# Nanobody substitutions against an Alkalimarinus PilZ domain-containing protein

A lone aspartate stands out in the largely hydrophobic binding site of this target, a PilZ domain-containing protein from Alkalimarinus. The binder was a 116-residue nanobody. All structures were computed, and every binding effect was predicted from them rather than measured.

Target sequence: MPLAAEKRKHPRIKVSFDVEVRHPLNGVAHYQTRDMSDTGMFVISKASEIVAQEGEIVRVLIETASFVEPMTVDMRVVRHTSDGKALSFI

Starting nanobody: QVQLQESGGGLVQAGGSLRLSCVASGRTLGTNSMVWFRQAPGKERKFVAAIMRGILLYAESVKGRFTISRDNAKNTVHLQMNSLKPEDTAVYYCHSYDSKYDLEYWGKGTQVTVSS

Predicted starting complex, target first:
Amino acid sequence: MPLAAEKRKHPRIKVSFDVEVRHPLNGVAHYQTRDMSDTGMFVISKASEIVAQEGEIVRVLIETASFVEPMTVDMRVVRHTSDGKALSFI
Amino acid sequence: QVQLQESGGGLVQAGGSLRLSCVASGRTLGTNSMVWFRQAPGKERKFVAAIMRGILLYAESVKGRFTISRDNAKNTVHLQMNSLKPEDTAVYYCHSYDSKYDLEYWGKGTQVTVSS
Repeated sequence: MPLAAEKRKHPRIKVSFDVEVRHPLNGVAHYQTRDMSDTGMFVISKASEIVAQEGEIVRVLIETASFVEPMTVDMRVVRHTSDGKALSFI
Repeated sequence: QVQLQESGGGLVQAGGSLRLSCVASGRTLGTNSMVWFRQAPGKERKFVAAIMRGILLYAESVKGRFTISRDNAKNTVHLQMNSLKPEDTAVYYCHSYDSKYDLEYWGKGTQVTVSS
């Protein structure tokens, strides 16, 4: 196995957990993730649920049972699709 | 360059426990993501547990039974596996991503076999 030849891959983890997405002016929405990687996550939503426009920064509250306290991160809205929204970590 | 080495696998009876370790050499893991995957013969590699951006994540099939933890002093990530089932039988791989250099690393794997 050529360990030194291992190429860059960001494994996308199929996990479902709750997130709260907060826009500074437009309020909050709650979604479940479809998947996550080190670069971002995809959240399931209807195409008509738009709290933030593409390119905008939102604050995401991550609500896994694994934390004593919820974790918040800033993310950029990358894309809206019919199935949900792609978010990237800043 | 980073090398990952898993250990702690073996044969155990159903209901038993194992503690896997993944030791990194070369550079400190720091805040790198660490993910455990497993692969049964003839099946796709599947997600088990992760520490990713400080978030602890678990596959639904292992929630409540497996616990991932990190020991930065030893540059090591652990997977505590309790209440093992035959369905947990697989080769377990650790994976790390270093966002600073946009590089990922895989270990060679450690075999876990759970007998009924």

Numbering runs sequentially along each chain, without an antibody scheme. At the start, the binder's S33 hydrogen-bonded to that aspartate, target D38. CDR2 lay against hydrophobic target residues including F17, M36, I62 and F89, while CDR3 met the target loop carrying K9, H10 and P11. Each mutant was built on the best design so far, and all substitutions were in the binder.

## R53→K + L56→I + L57→V

The predicted result of R53→K + L56→I + L57→V was a neutral change. In CDR2, K53 stayed against target F89 but lost arginine's hydrogen bond to the D38 backbone. I56 gave up a backbone hydrogen bond to target S66, while V57 added target V15 to its F17 contact. The starting design was retained.

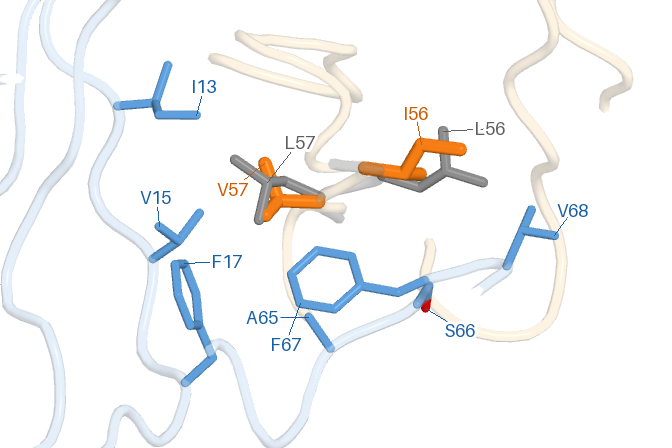
L57→V and L56→I near target V15, F17 and S66, with old side chains gray, new ones orange and target residues blue. Only one of the repeated predictions is pictured each time, with dashes for its possible hydrogen bonds; the text counts only contacts that most of the models share.

## V35→I + L57→M + Y97→F

The V35→I + L57→M + Y97→F mutant was modelled on par with the starting design. M57 spread across target I13, V15, F17 and M36, but I35 only grazed I13, and F97 left target D38 for K9 and P11. Gains and losses may have cancelled, and nothing was kept.

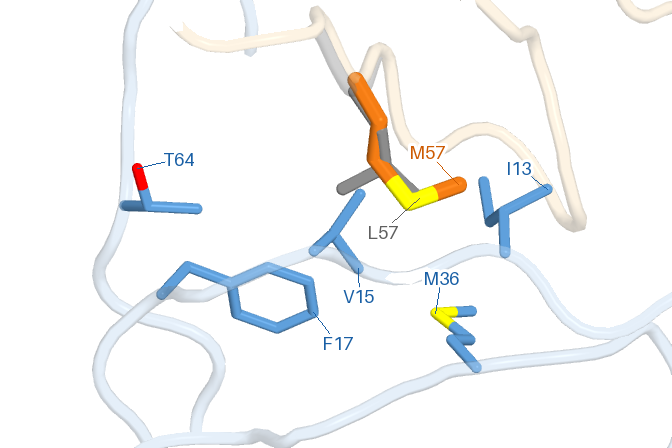
L57→M beside target I13, V15, F17 and M36.

## Y58→F

Y58→F left predicted binding essentially unchanged and was not adopted. Either ring merely brushed target S66, suggesting that the hydroxyl at this CDR2 position mattered little.

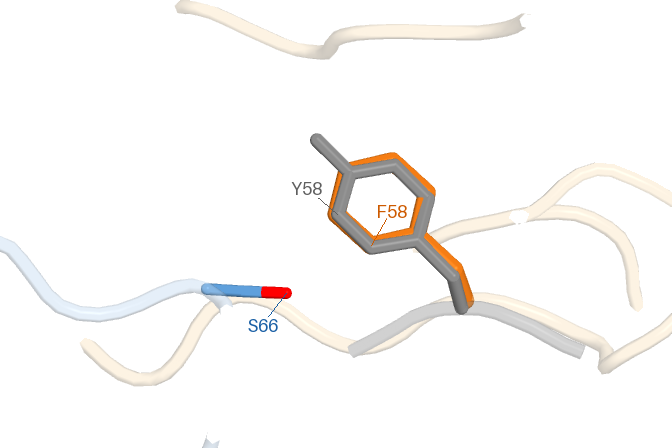
Y58→F near target S66.

## R53→L + L57→T + L103→M

R53→L + L57→T + L103→M was a large predicted setback. No reliable pose emerged. Leucine could not reproduce arginine's side-chain hydrogen bonding, and threonine would bring a hydroxyl toward target F17, but neither was tested alone.

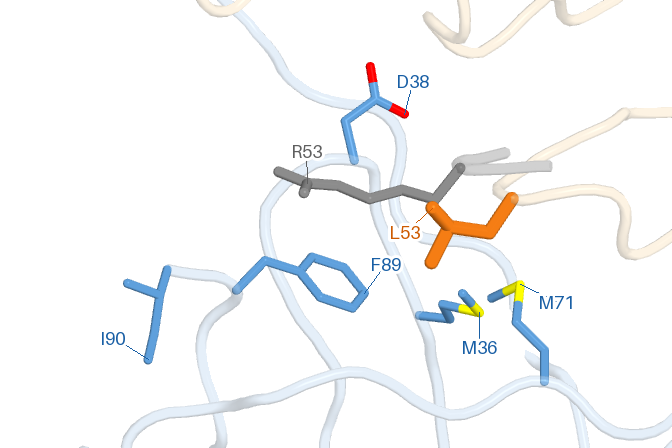
R53→L near target M36, D38 and F89.

## I55→M + L57→I + Y97→E

I55→M + L57→I + Y97→E performed about as well as the starting design in the prediction. M55 and I57 both found hydrophobic partners, including target M36. E97 hydrogen-bonded to target H10 but sat near the like charge of D38, possibly offsetting that gain. The starting design stayed.

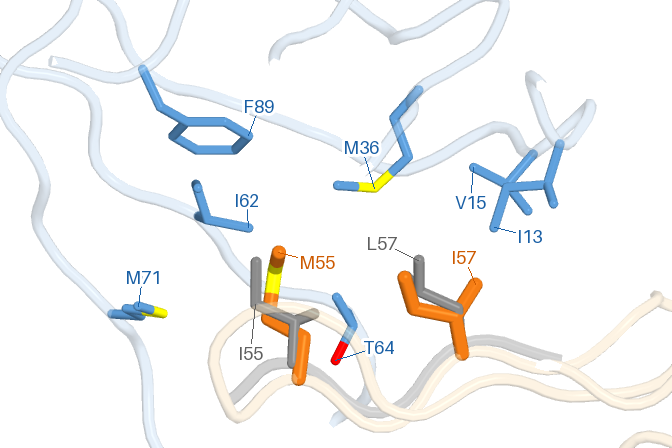
I55→M and L57→I among target I13, V15, M36, I62 and M71.

## R53→K + L56→I + E104→I

R53→K + L56→I + E104→I made the binder far stronger in the prediction, and all three were carried forward. In CDR3, E104 had contacted target R8 and K9, hydrogen-bonding to the K9 backbone; I104 instead rested on K9 and H10. K53 held target F89, and I56 moved from S66 to F67. The pose shifted, letting the binder's H95 hydrogen-bond to target D38 and Y97 reach T39. The two CDR2 substitutions had been neutral alongside L57→V, which points toward E104→I without isolating it.

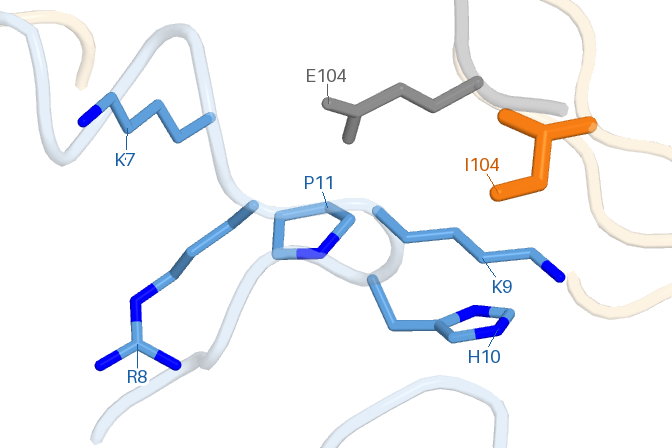
E104→I beside target K9, H10 and P11.

## L103→E

L103→E was a major predicted setback and was dropped. Neither side chain at this CDR3 position touched the target steadily, and the binder's V35 even gained contact with target I13. The contacts did not explain the result.

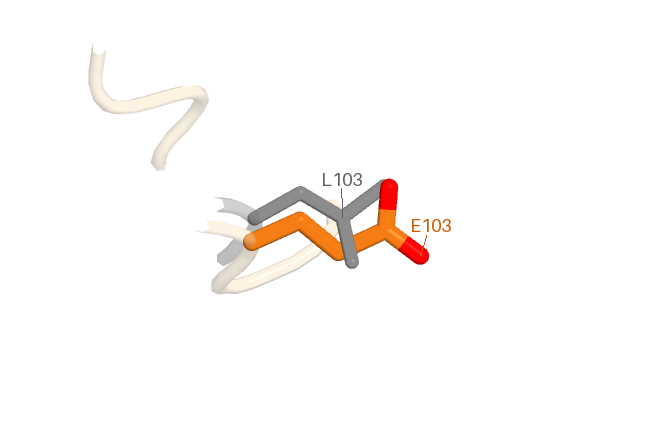
L103→E, with no target residue close enough to draw.

## V35→T + I55→T + Y97→D

The V35→T + I55→T + Y97→D mutant fared far worse computationally than the best design so far, with no dependable pose. I55 had lain on target I62 and F67, and Y97 on H10, D38 and T39. Threonine in a hydrophobic patch and a short acid beside D38 were both plausible liabilities.

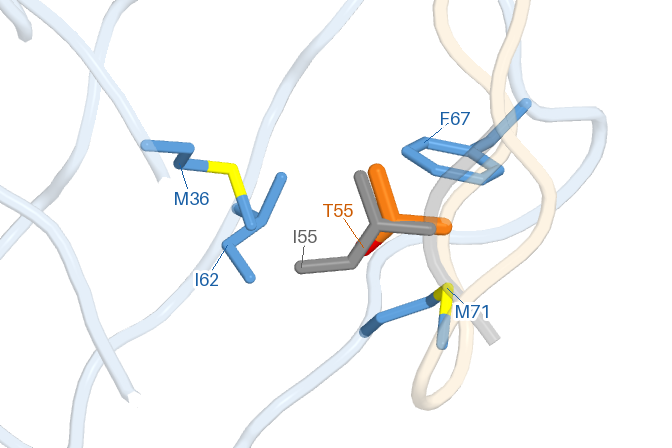
I55→T laid onto the earlier design's pose, near target M36, I62, F67 and M71.

## M52→I

M52→I strengthened predicted binding and was kept. In CDR2, methionine had touched target I13, M36 and S37; isoleucine met M36, D38 and F89, while the binder's V35 took up I13. The compact, branched side chain probably fitted this hydrophobic spot better than the flexible methionine.

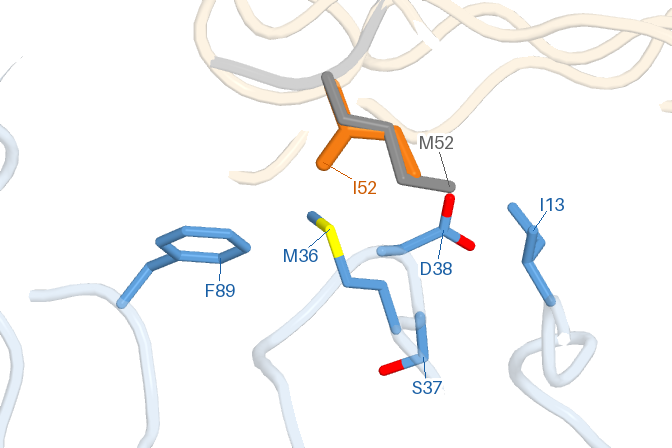
M52→I among target I13, M36, S37, D38 and F89.

## I55→P + Y58→L + D102→A

The computed verdict on I55→P + Y58→L + D102→A was a severe setback, without a trustworthy pose. I55 had covered target I62, M71 and F89, and proline could have distorted CDR2. Alanine also removed the side chain that formed a salt bridge with target K9. Y58 had been peripheral.

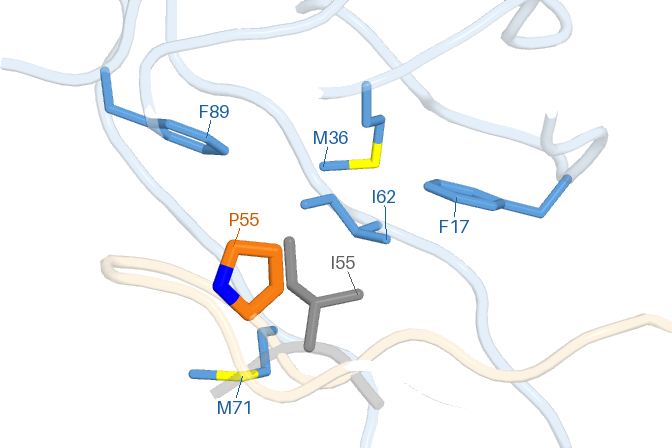
I55→P near target M36, I62, M71 and F89.

## S33→A + G54→S + L57→K

S33→A + G54→S + L57→K was predicted to perform far below the best design so far, and its placement was uncertain. Lysine would put a charge where leucine had met target V15, F17 and M36. Losing the S33 hydroxyl beside target D38, or glycine's backbone freedom, might also have hurt.

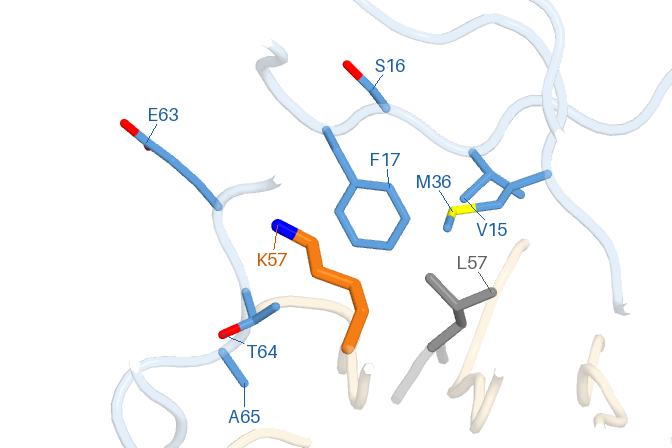
L57→K near target V15, F17 and M36.

## K53→F + Y97→F + I104→P

K53→F + Y97→F + I104→P sharply weakened predicted binding. Both phenylalanines kept their predecessors' contacts, but P104 held only target K9 and lost H10. The pose shifted, separating the binder's F47 from target V15 and H95 from D38. Proline may have reshaped CDR3, though its share was not isolated.

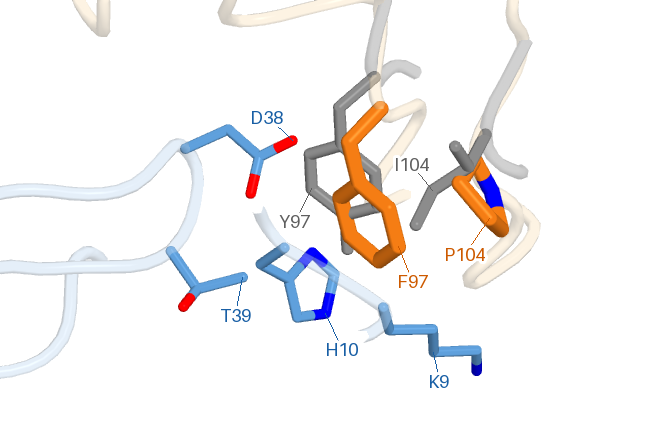
Y97→F and I104→P beside target K9, H10, D38 and T39.

## M34→V + L57→V + L103→E

M34→V + L57→V + L103→E was a predicted improvement, and all three were carried forward. V57 kept target V15 and F17 but released M36, while positions 34 and 103 made no steady target contact before or after. The contacts offered no clear explanation. L103→E had been very costly alone in an earlier design, so its effect may depend on the surrounding sequence.

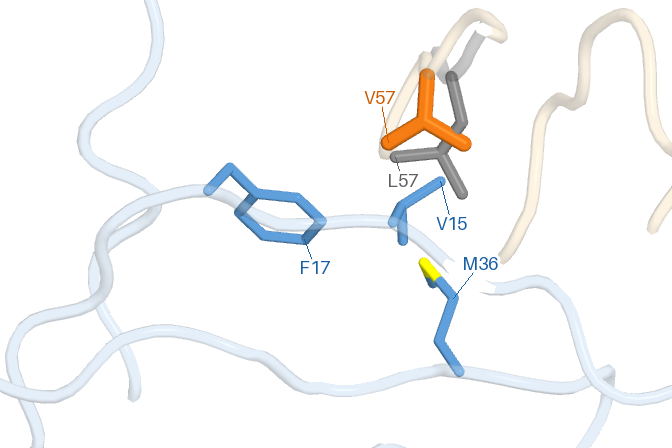
L57→V beside target V15, F17 and M36.

## I52→V + V57→Q + I104→W

I52→V + V57→Q + I104→W did much worse in the modelling than the best design so far, giving no credible pose. Valine shortened the side chain against target M36 and F89, glutamine brought polarity to V15 and F17, and tryptophan added bulk beside K9 and H10. Any could have contributed.

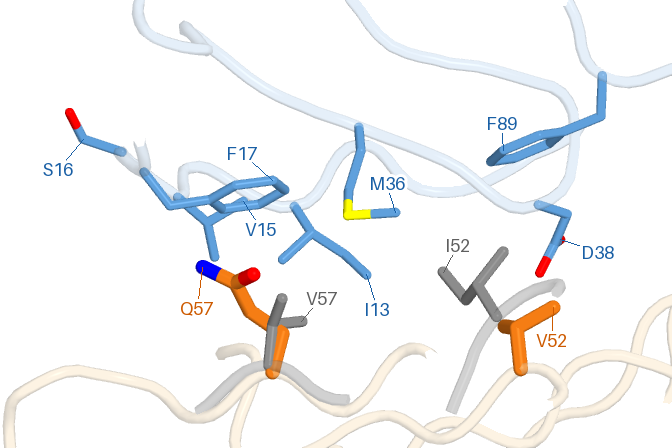
I52→V and V57→Q laid onto the earlier design's pose, near target V15, F17, M36 and F89.

## Y97→L

Y97→L made predicted binding far weaker. Leucine still touched target H10 and D38 but no longer reached T39. In this pose, the longer, flat tyrosine apparently spanned the two target loops better.

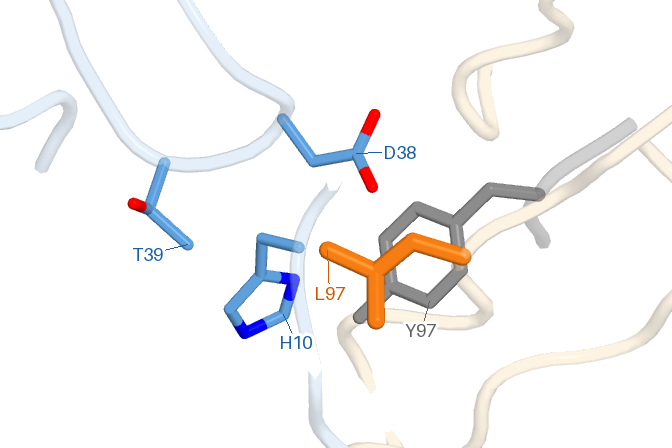
Y97→L beside target H10, D38 and T39.

## H95→W

H95→W was a predicted setback. In CDR3, histidine had touched target P11 and hydrogen-bonded to D38; tryptophan lay on P11 and I13 without that bond. The pose shifted, costing the binder's S33 its own bond to D38, and framework F37 and F47 their contacts with target P11 and I13, respectively. The larger ring probably crowded this spot.

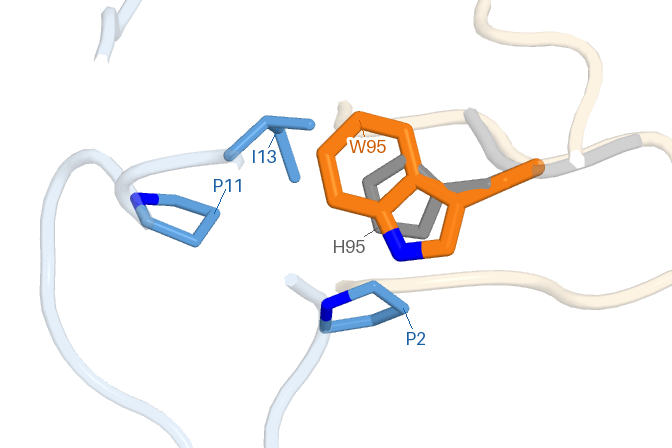
H95→W near target P11 and I13, with the old binder laid onto the new pose.

## V57→F

The V57→F mutant was computed to bind less well than the best design so far. The ring kept target F17 and gained M36 but lost V15, while the binder's I55 came away from target F89. A rigid aromatic seemed to fit less well than the non-aromatic hydrophobic residues tolerated here.

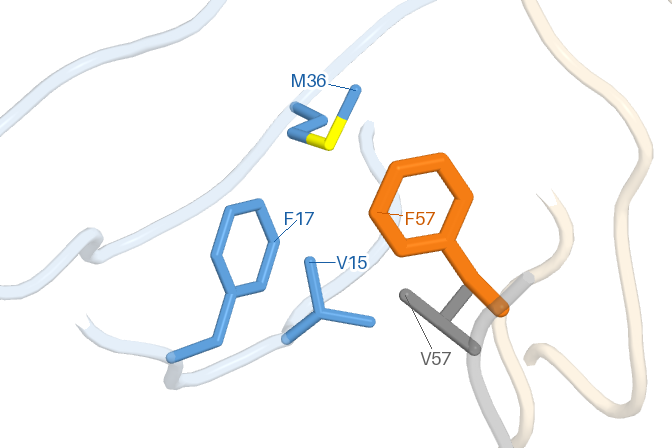
V57→F beside target V15, F17 and M36.

## K53→R + I55→L + I104→D

K53→R + I55→L + I104→D greatly reduced predicted affinity. R53 preserved lysine's contact with target F89 and its hydrogen bond to the I90 backbone. L55 traded target M71, V73 and F89 for F17 and F67. D104 hydrogen-bonded to target H10 but brought negative charge near D38, and the binder's H95 lost its bond to D38. Repulsion and altered packing were both candidate causes.

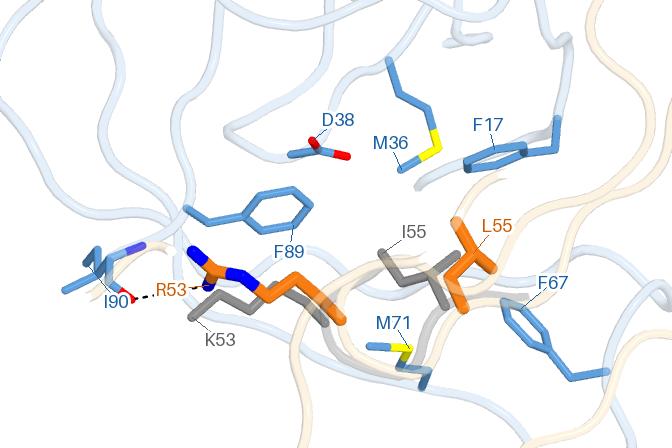
I55→L and K53→R among target F17, M36, F67, M71, F89 and I90.

## N32→D + I55→R + I104→E

N32→D + I55→R + I104→E was a heavy predicted setback, with no convincing pose. N32 had made no steady target contact. Arginine would push a charge among target M36, I62, M71, V73 and F89, and glutamate reversed a substitution from the earlier large gain.

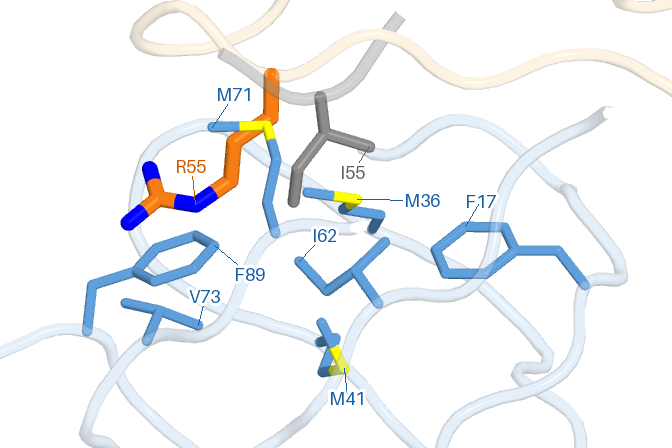
I55→R near target M36, I62, M71, V73 and F89.

## The best design and what the target wants

The best design carried M34→V + M52→I + R53→K + L56→I + L57→V + L103→E + E104→I. It was predicted to bind far better than the start, with a confidently modelled interface.

Final nanobody: QVQLQESGGGLVQAGGSLRLSCVASGRTLGTNSVVWFRQAPGKERKFVAAIIKGIIVYAESVKGRFTISRDNAKNTVHLQMNSLKPEDTAVYYCHSYDSKYDEIYWGKGTQVTVSS

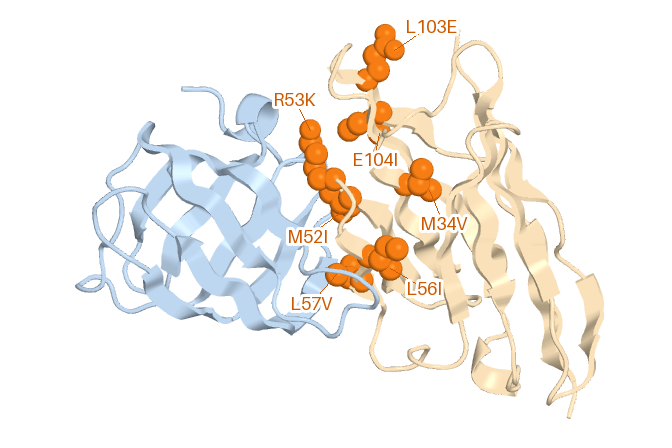
The final complex, with the target pale blue, the binder pale orange and side chains differing from the start as orange spheres.

The predictions favor branched hydrophobic CDR2 residues on the target's strands: I52 against M36 and F89, I55 among M36, I62, M71, V73 and F89, and V57 on V15 and F17. The binder's K53 adds a hydrogen bond to the target I90 backbone, while V35, F37, F47 and W106 together cover target P11, I13 and V15.

Around target D38, they favor hydrogen-bonding partners at binder positions 33 and 95, with tyrosine at 97 reaching target H10 and T39. Target K9 is suited by a salt bridge from the binder's D102 and a nonpolar neighbour in I104.

Single substitutions argue against tryptophan at 95, phenylalanine at 57 and leucine at 97. The predictions also disfavor polar or charged residues at 55 and 57, proline at 55 or 104, and acids at 104, although that evidence came only from combined substitutions.